# Designing a minibinder against an oomycete YEATS domain-containing protein

Target, a YEATS domain-containing protein from Oomycota (possibly one domain of it): MSNSRQKNVVVSKPILYGSVATFMGRKAEETKTHRWSIYLRGVNNEDLSYMISKVVISLHVSFANPVREPPYEVTELGWGEFEARIQIYFHDSNERPISIIHLLVLYPPNSQPASTKKVKL

Starting binder, 71 residues: GLRIEVEKKDNNKVYEVEADEESKEEFIDALREAFEKAGVDIEDIDINVSFSEEGPFVQNIGVLIIRIYRN

Modelled complex:
């Protein structure tokens, strides 16, 4: 008998969350200057449904809510930056949901603050 | 039973990516390097962002690590 019964089996899964935004042009509607998406996904689009039962992405009150099933992504048109809440629920109801506050960023900084990197790609 | 532990990395990175293949490749490399520095071992990163449209694309990306233990 190996000692695997006395070991914790650790599975570590990196999960990406974030946002992507693009400017729609100066001729776009004043309240719809950008198209943006907020998402939670596995690396290389790994299916996370084996452990995640749902994801709720709570947006600014001006938008309808939320994404519940894969893909865990919402896309909207808007003009303002705001903090979204990404809530991750697990199948085991004894596990508490995880809550993440994500800042939707639409505008790159004109200069780099110490905590922000500008990658020229 | 199983136990879930979550480590949130609080060092989100903001990227500005131009709409061309060279810029996309450089973005993926920079993202891989940043996450490796944060202790995330990612061999490949596939972020499905269309670069065939007007740029730049402004990305704000974070990572969390979900660990599953057996009690």
């Amino acid at each position: 008998m190996s000692n695997s019964r006395q070991k914790n089996v650790v599975v570590s899964k990196p999960i990406l969350y974030g946002s992507v935004a693009t400017f729609m042009g100066r001729k776009a509607e004043e309240t719809k200057t950008h198209r943006w998406s907020i998402y939670l996904r596995g690396v290389n689009n790994e299916d996370l449904s084996y452990m995640i039962s749902k994801v709720v992405i709570s947006l600014h009150v001006s938008f309808a809510n939320p994404v519940r099933e894969p893909p865990y992504e919402v896309t909207e048109l808007g003009w303002g930056e705001f903090e979204a809440r990404i809530q991750i629920y697990f199948h085991d109801s004894n596990e508490r949901p995880i809550s993440i506050i994500h800042l939707l960023v639409l505008y790159p900084p004109n200069s780099q603050p110490a905590s922000t990197k500008k990658v020229k790609l | 039973g199983l136990r879930i532990e979550v480590e949130k990395k609080d060092n989100n990175k903001v990227y500005e990516v131009e709409a061309d293949e060279e810029s996309k490749e450089e973005f993926i490399d920079a993202l891989r390097e940043a996450f490796e520095k944060a202790g995330v071992d990612i061999e490949d990163i596939d972020i499905n962002v269309s670069f065939s449209e007007e740029g730049p694309f402004v990305q704000n990306i974070g990572v969390l690590i979900i660990r599953i233990y057996r009690n």

The site centred on a long target strand running through Val11 to Ala21. The binder's third strand, from Val58 to Ile68, paired with it through backbone hydrogen bonds and laid side chains against target Ile15, Tyr17, Val20 and Val105. The binder's first strand covered target Phe90 and Ile98, while its helix and the following loop reached target Pro14, Leu16 and Asn44.

All structures and effects on binding were computed, not measured. Each candidate was made from the baseline, the best design so far, and its replacements were carried forward only if it came out ahead.

## 1. Positions 16 and 18

Changing glutamate 16 to alanine and glutamate 18 to aspartate left predicted binding unchanged. In the binder's second strand, Glu16 had touched target Pro108 and formed a salt bridge with Lys118, while loop residue Glu18 had grazed target Leu121. Neither new residue held a lasting contact, suggesting that these interactions were dispensable.

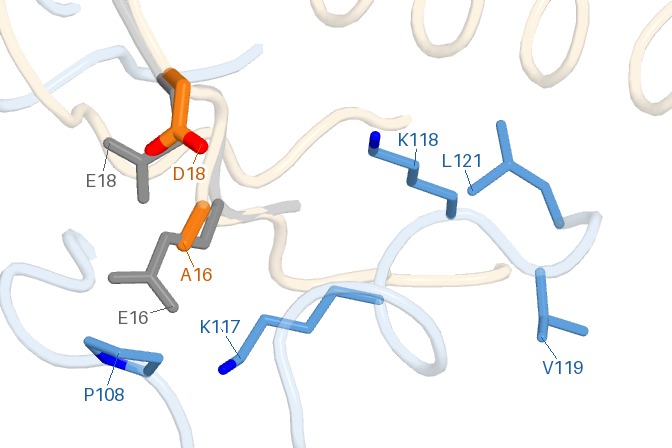
Glu16Ala and Glu18Asp near target Pro108, Lys118 and Leu121, with old side chains gray, new ones orange and target residues blue. In every panel, a dashed line is a polar contact in that particular model; only those that persist from model to model count as bonds in the text.

## 2. Position 57

Phenylalanine 57 to tyrosine scored about level with the baseline. Both rings lay against target Val20 and Thr22 at the start of the binder's third strand, so the added hydroxyl appeared to matter little.

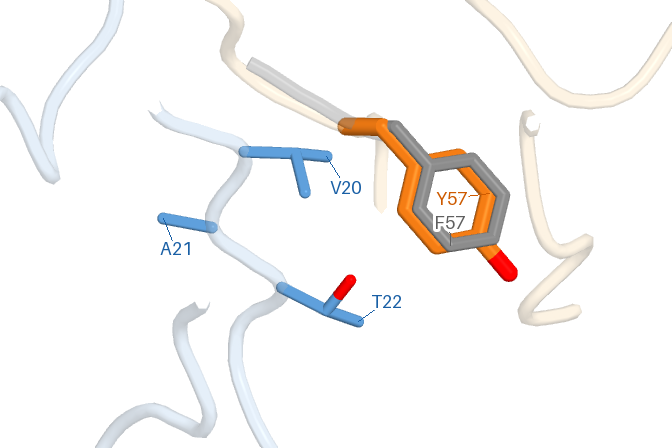
Phe57Tyr beside target Val20, Ala21 and Thr22.

## 3. Positions 26, 46 and 59

Glutamate 26 to aspartate, aspartate 46 to isoleucine and glutamine 59 to methionine together made no real difference to predicted binding. The shorter helix residue 26 lost target Leu121. Loop residue 46 kept its hydrogen bond to target Asn44, which involved the backbone, and strand residue 59 still touched target Val20.

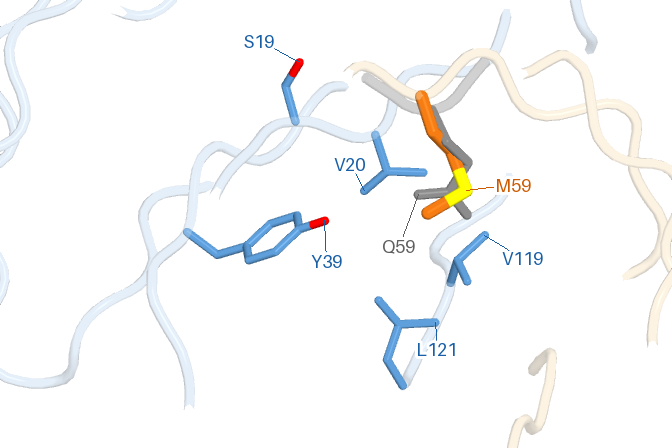
Gln59Met with target Ser19, Val20 and Tyr39.

## 4. Position 47

With isoleucine 47 changed to methionine, predicted binding held steady. This loop position gave up marginal contacts with target Leu16 and Arg41. New interactions elsewhere, including a hydrogen bond from binder Gln59 to target Tyr39, brought no net benefit.

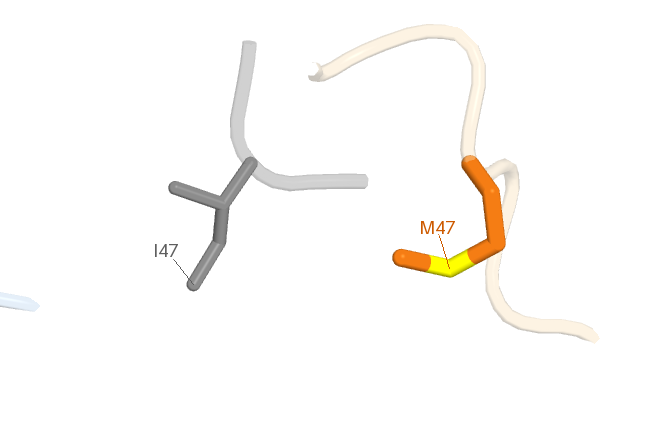
Ile47Met, with the old binder laid onto the new pose and no target residue near enough to draw.

## 5. Position 59

Glutamine 59 to tyrosine improved predicted binding, and this candidate became the baseline. Both strand residues rested on target Val20, so the contacts alone did not explain the gain. A broad aromatic ring may have covered the valine better than a flexible, polar amide.

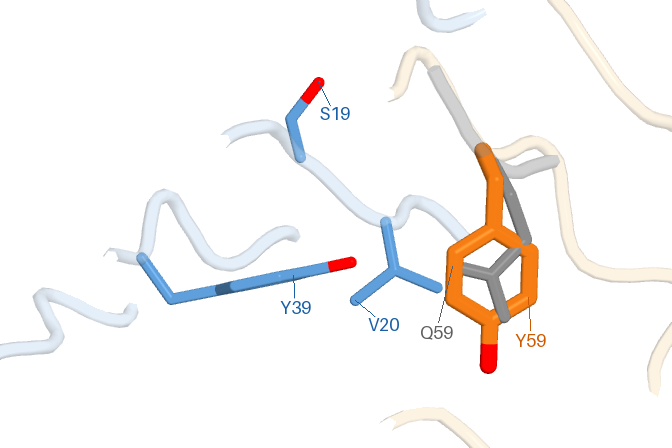
Gln59Tyr beside target Ser19, Val20 and Tyr39.

## 6. Positions 5 and 57

Glutamate 5 to histidine with phenylalanine 57 to leucine came out about even in the prediction. The first-strand salt bridge from binder Glu5 to target Lys7 disappeared, and Leu57 reached target Val20 but no longer Thr22. Binder Leu64 also lost its packing against target Ile15. None of these contacts seemed essential.

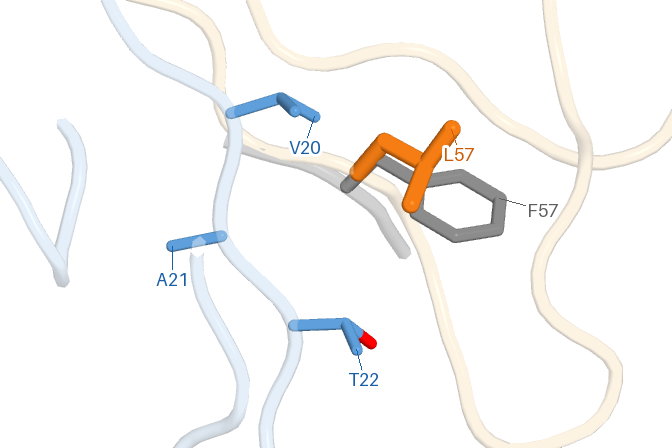
Phe57Leu with target Val20, Ala21 and Thr22.

## 7. Positions 55 and 63

Glycine 55 to histidine and valine 63 to tryptophan greatly reduced predicted binding. Loop residue Gly55 had only brushed target Thr22, and strand residue Val63 had sat loosely by target Ile15, Leu16 and Tyr17. The candidate could not be placed reliably on the target. The loop may have needed glycine's flexibility, or tryptophan may have crowded the paired strands.

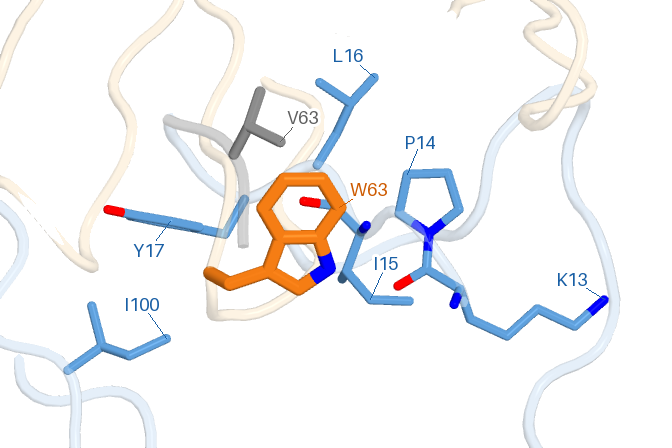
Val63Trp laid onto the earlier pose, near target Ile15, Leu16 and Tyr17.

## 8. Positions 57, 58 and 59

Predicted binding was unchanged by phenylalanine 57 to tyrosine, valine 58 to isoleucine and tyrosine 59 to leucine. All three strand positions kept their partners, and the larger Ile58 added target Tyr107 to Val105, Leu106 and Pro108. This stretch appeared to accept several hydrophobic shapes, although gains and losses could have cancelled.

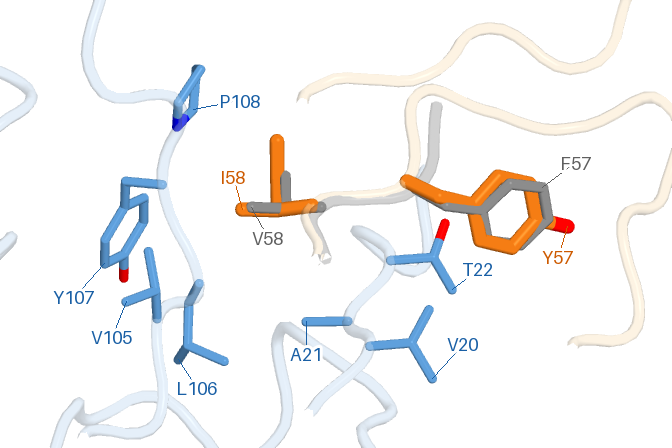
Val58Ile and Phe57Tyr with target Val20, Thr22 and Val105 to Pro108.

## 9. Positions 48, 56 and 63

Asparagine 48 to alanine, proline 56 to serine and valine 63 to isoleucine scored much like the baseline. In the loop, Ala48 stayed at the fringe of target Arg41, and Ser56 preserved a backbone hydrogen bond to target Thr22. Strand residue Ile63, only slightly larger than valine, remained in light contact with target Ile15 to Tyr17.

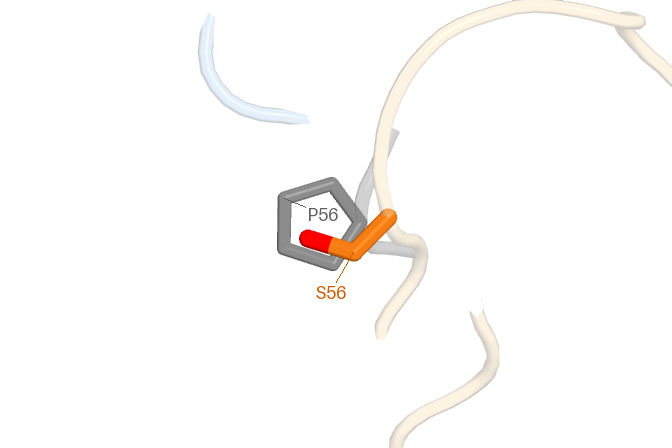
Pro56Ser, with no target residue near enough to draw.

## 10. Positions 56 and 64

Proline 56 to asparagine and leucine 64 to glutamine made predicted binding weaker. Both positions kept their backbone hydrogen bonds, but Gln64 stopped packing against target Ile15. The binder shifted, losing contacts that included its Arg3 salt bridge to target Glu95. Since candidate 6 had lost the Ile15 packing harmlessly, a polar amide against target Tyr17 and Ile100 was a likelier cause, though neither replacement was tested alone.

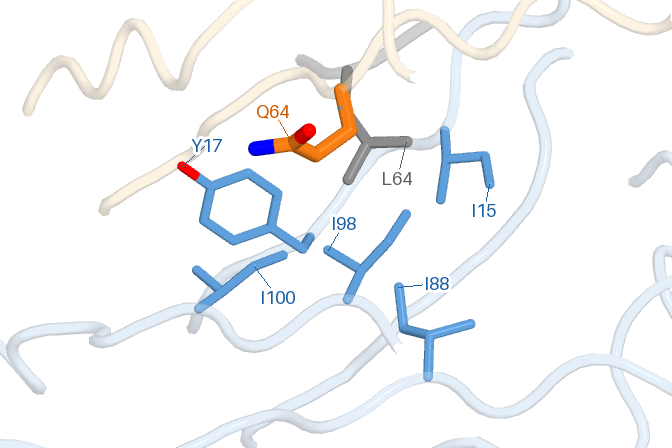
Leu64Gln among target Ile15, Tyr17, Ile98 and Ile100.

## 11. Positions 4, 64 and 65

Isoleucine 4 to phenylalanine, leucine 64 to proline and isoleucine 65 to proline came out far behind in the prediction. No dependable pose emerged. Binder Ile4 had rested on target Phe90 and Glu95, and Leu64 had paired with the backbone of target Ile15. Proline lacks a backbone NH and suits strands poorly, so two in succession probably broke the pairing.

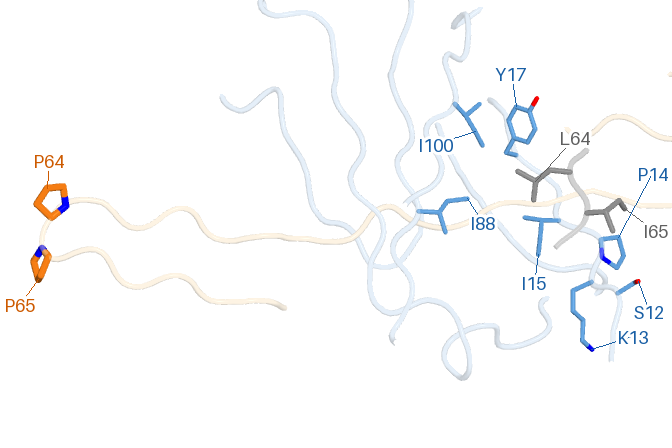
Leu64Pro and Ile65Pro laid onto the earlier pose, beside target Lys13, Pro14 and Ile15.

## 12. Position 5

Glutamate 5 to arginine scored far below the baseline. The binder's placement became uncertain. Losing the salt bridge to target Lys7 seemed an insufficient explanation, because histidine had also removed it in candidate 6. Arginine's positive charge may instead have repelled that lysine.

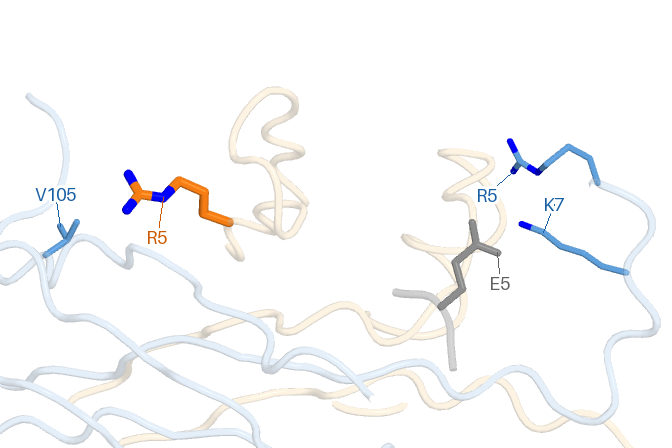
Glu5Arg laid onto the earlier pose, with target Arg5, Lys7 and Val105.

## 13. Positions 64 and 65

Predicted binding was much weaker after leucine 64 to tryptophan and isoleucine 65 to tyrosine. Trp64 traded packing on target Ile15 for Ile98, and Tyr65 settled against target Ser12. The binder moved, and its Ile68 lost a backbone hydrogen bond with target Val10. The bulky rings may have pushed the strand out of position.

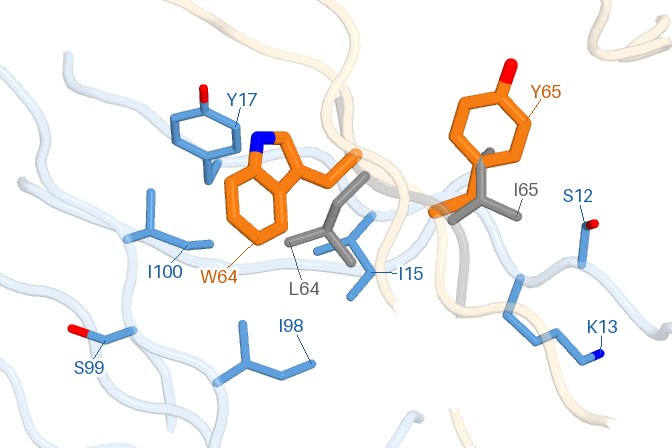
Leu64Trp and Ile65Tyr with target Ser12, Ile15, Tyr17, Ile98 and Ile100.

## 14. Positions 35, 57 and 58

Phenylalanine 35 to isoleucine, phenylalanine 57 to tyrosine and valine 58 to isoleucine gave stronger predicted binding, and all three entered the baseline. Helix residue 35 kept target Pro14 and Leu16 but released Val43, while positions 57 and 58 retained their partners. Binder Asp46 gained backbone pairing with target Asn44, and binder Ile61 met target Leu16. The smaller residue 35 may have let its neighbours settle closer, but its effect was never isolated.

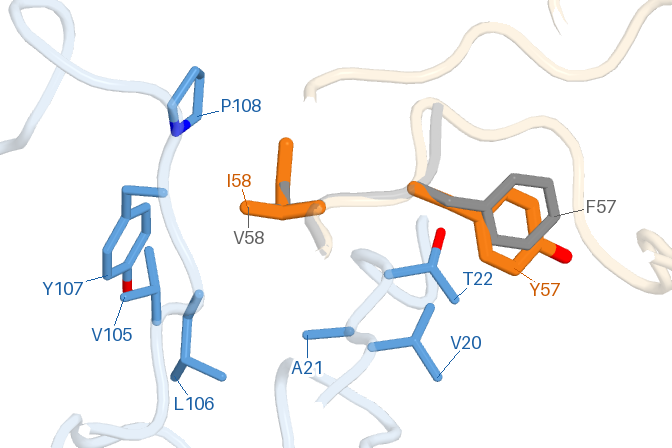
Val58Ile and Phe57Tyr beside target Val20, Thr22, Val105 and Pro108.

## 15. Positions 40, 67 and 69

Valine 40 to isoleucine, arginine 67 to glutamate and tyrosine 69 to phenylalanine sharply reduced predicted binding. Loop residue Val40 had touched target Pro14. Near the third strand's end, Arg67 had skimmed target Val11 and Ser12, and Tyr69 had lain on target Lys7 and Val9. The charge reversal was the largest chemical change, but with no trustworthy model of this complex the cause stayed open.

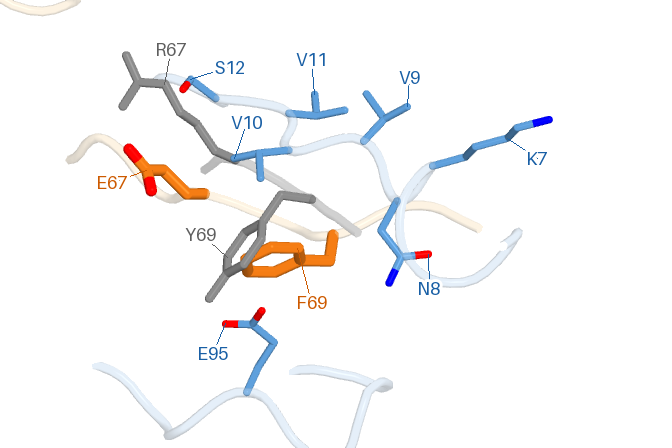
Tyr69Phe and Arg67Glu laid onto the earlier pose, near target Lys7, Val9, Ser12 and Glu95.

## 16. Positions 48, 59 and 62

Asparagine 48 to serine, tyrosine 59 to leucine and glycine 62 to serine scored below the baseline. Ser48 lacked the hydrogen bonds asparagine had made to target Arg41 and Asn45, while Leu59 still met target Val20. Strand residue Ser62 pressed against target Tyr17, and binder Asn12 lost its hold on that ring, perhaps through crowding. Any of the three could have contributed.

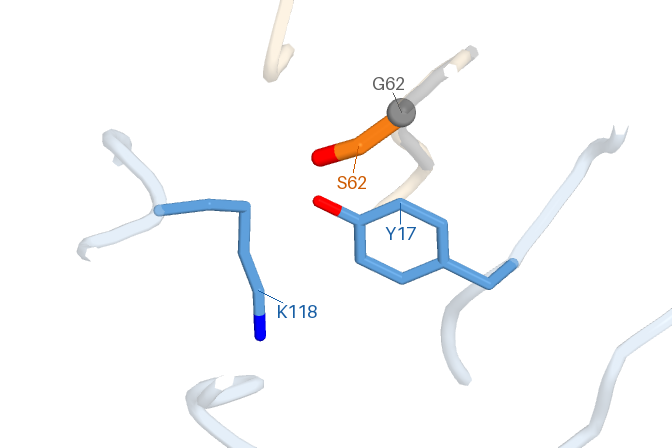
Gly62Ser with target Tyr17 and Lys118.

## 17. Positions 6, 57 and 69

Valine 6 to isoleucine, tyrosine 57 to isoleucine and tyrosine 69 to arginine came out behind in the prediction. First-strand residue 6 lost target Phe90, residue 57 lost target Val20, and residue 69 switched from target Lys7 and Val9 to Asn8 and Val10. The binder's Glu5 salt bridge and Asp46 backbone pairing also went. New hydrogen bonds to target Ser12 and Tyr17 apparently did not compensate.

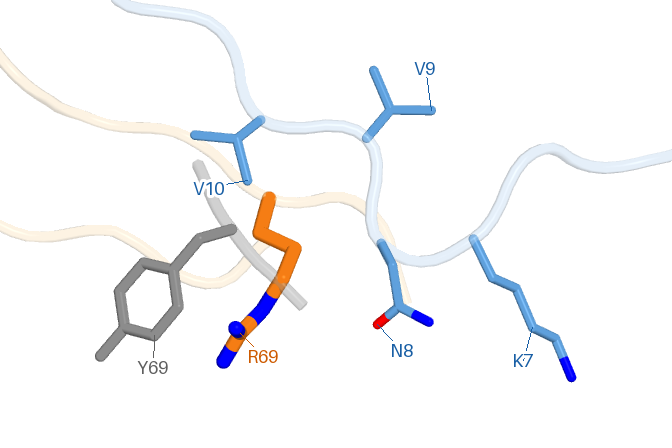
Tyr69Arg beside target Lys7, Asn8, Val9 and Val10.

## 18. Positions 42 and 46

Isoleucine 42 to alanine and aspartate 46 to glutamine improved predicted binding, and both loop replacements were kept. Ala42 shed faint contacts with target Pro14 and Val43. Gln46 retained backbone hydrogen bonding to target Asn44 but no longer packed against it. The contacts did not account for the gain.

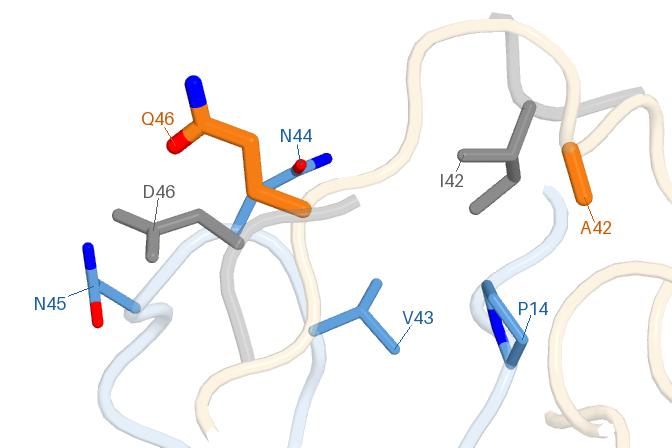
Asp46Gln and Ile42Ala with target Pro14, Val43, Asn44 and Asn45.

## The final design and what the predictions favored

Candidate 18 was the best overall, with far stronger predicted binding than the start and a confidently modelled interface. It carried the new residues Ile35, Ala42, Gln46, Tyr57, Ile58 and Tyr59.

Final binder: GLRIEVEKKDNNKVYEVEADEESKEEFIDALREAIEKAGVDAEDIQINVSFSEEGPYIYNIGVLIIRIYRN

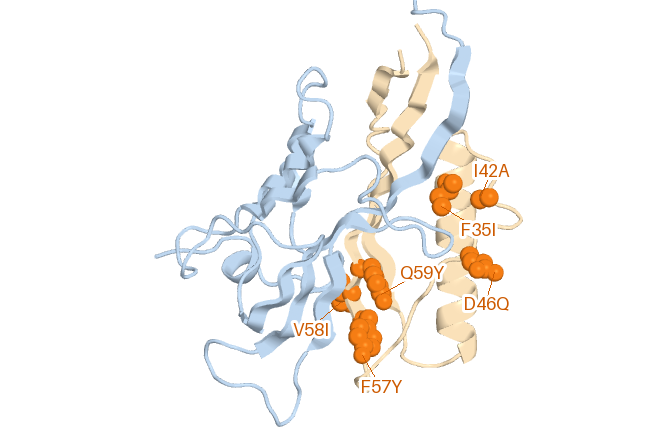
The final complex, with the target pale blue, the binder pale orange and side chains that differ from the start as orange spheres.

The predictions favored an unbroken binder strand, with positions 58, 60, 62, 64, 66, 68 and 70 hydrogen-bonded to the target backbone from Ala21 to Asn8. Medium-sized aliphatic side chains suited position 58 against target Val105 to Pro108, and position 64 against target Tyr17 and Ile100. Binder Asn60 and Ile66 also sat in the interface but were never varied.

Tyrosine at binder position 59, over target Val20, was the only replacement to help on its own. Position 57 accepted phenylalanine, tyrosine or leucine. Away from the strand, the favored combinations placed hydrophobic Ile35 on target Pro14 and Leu16, a small residue at 42, and the backbone of Gln46 against target Asn44.

The clearest thing to avoid was arginine at binder position 5, near target Lys7. Evidence from combined replacements also argued against prolines in the pairing strand, polar or very large residues at 64, and bulky rings at 63 or 65. More tentatively, it favored keeping the binder's Gly55, Gly62, Arg67 and Tyr69.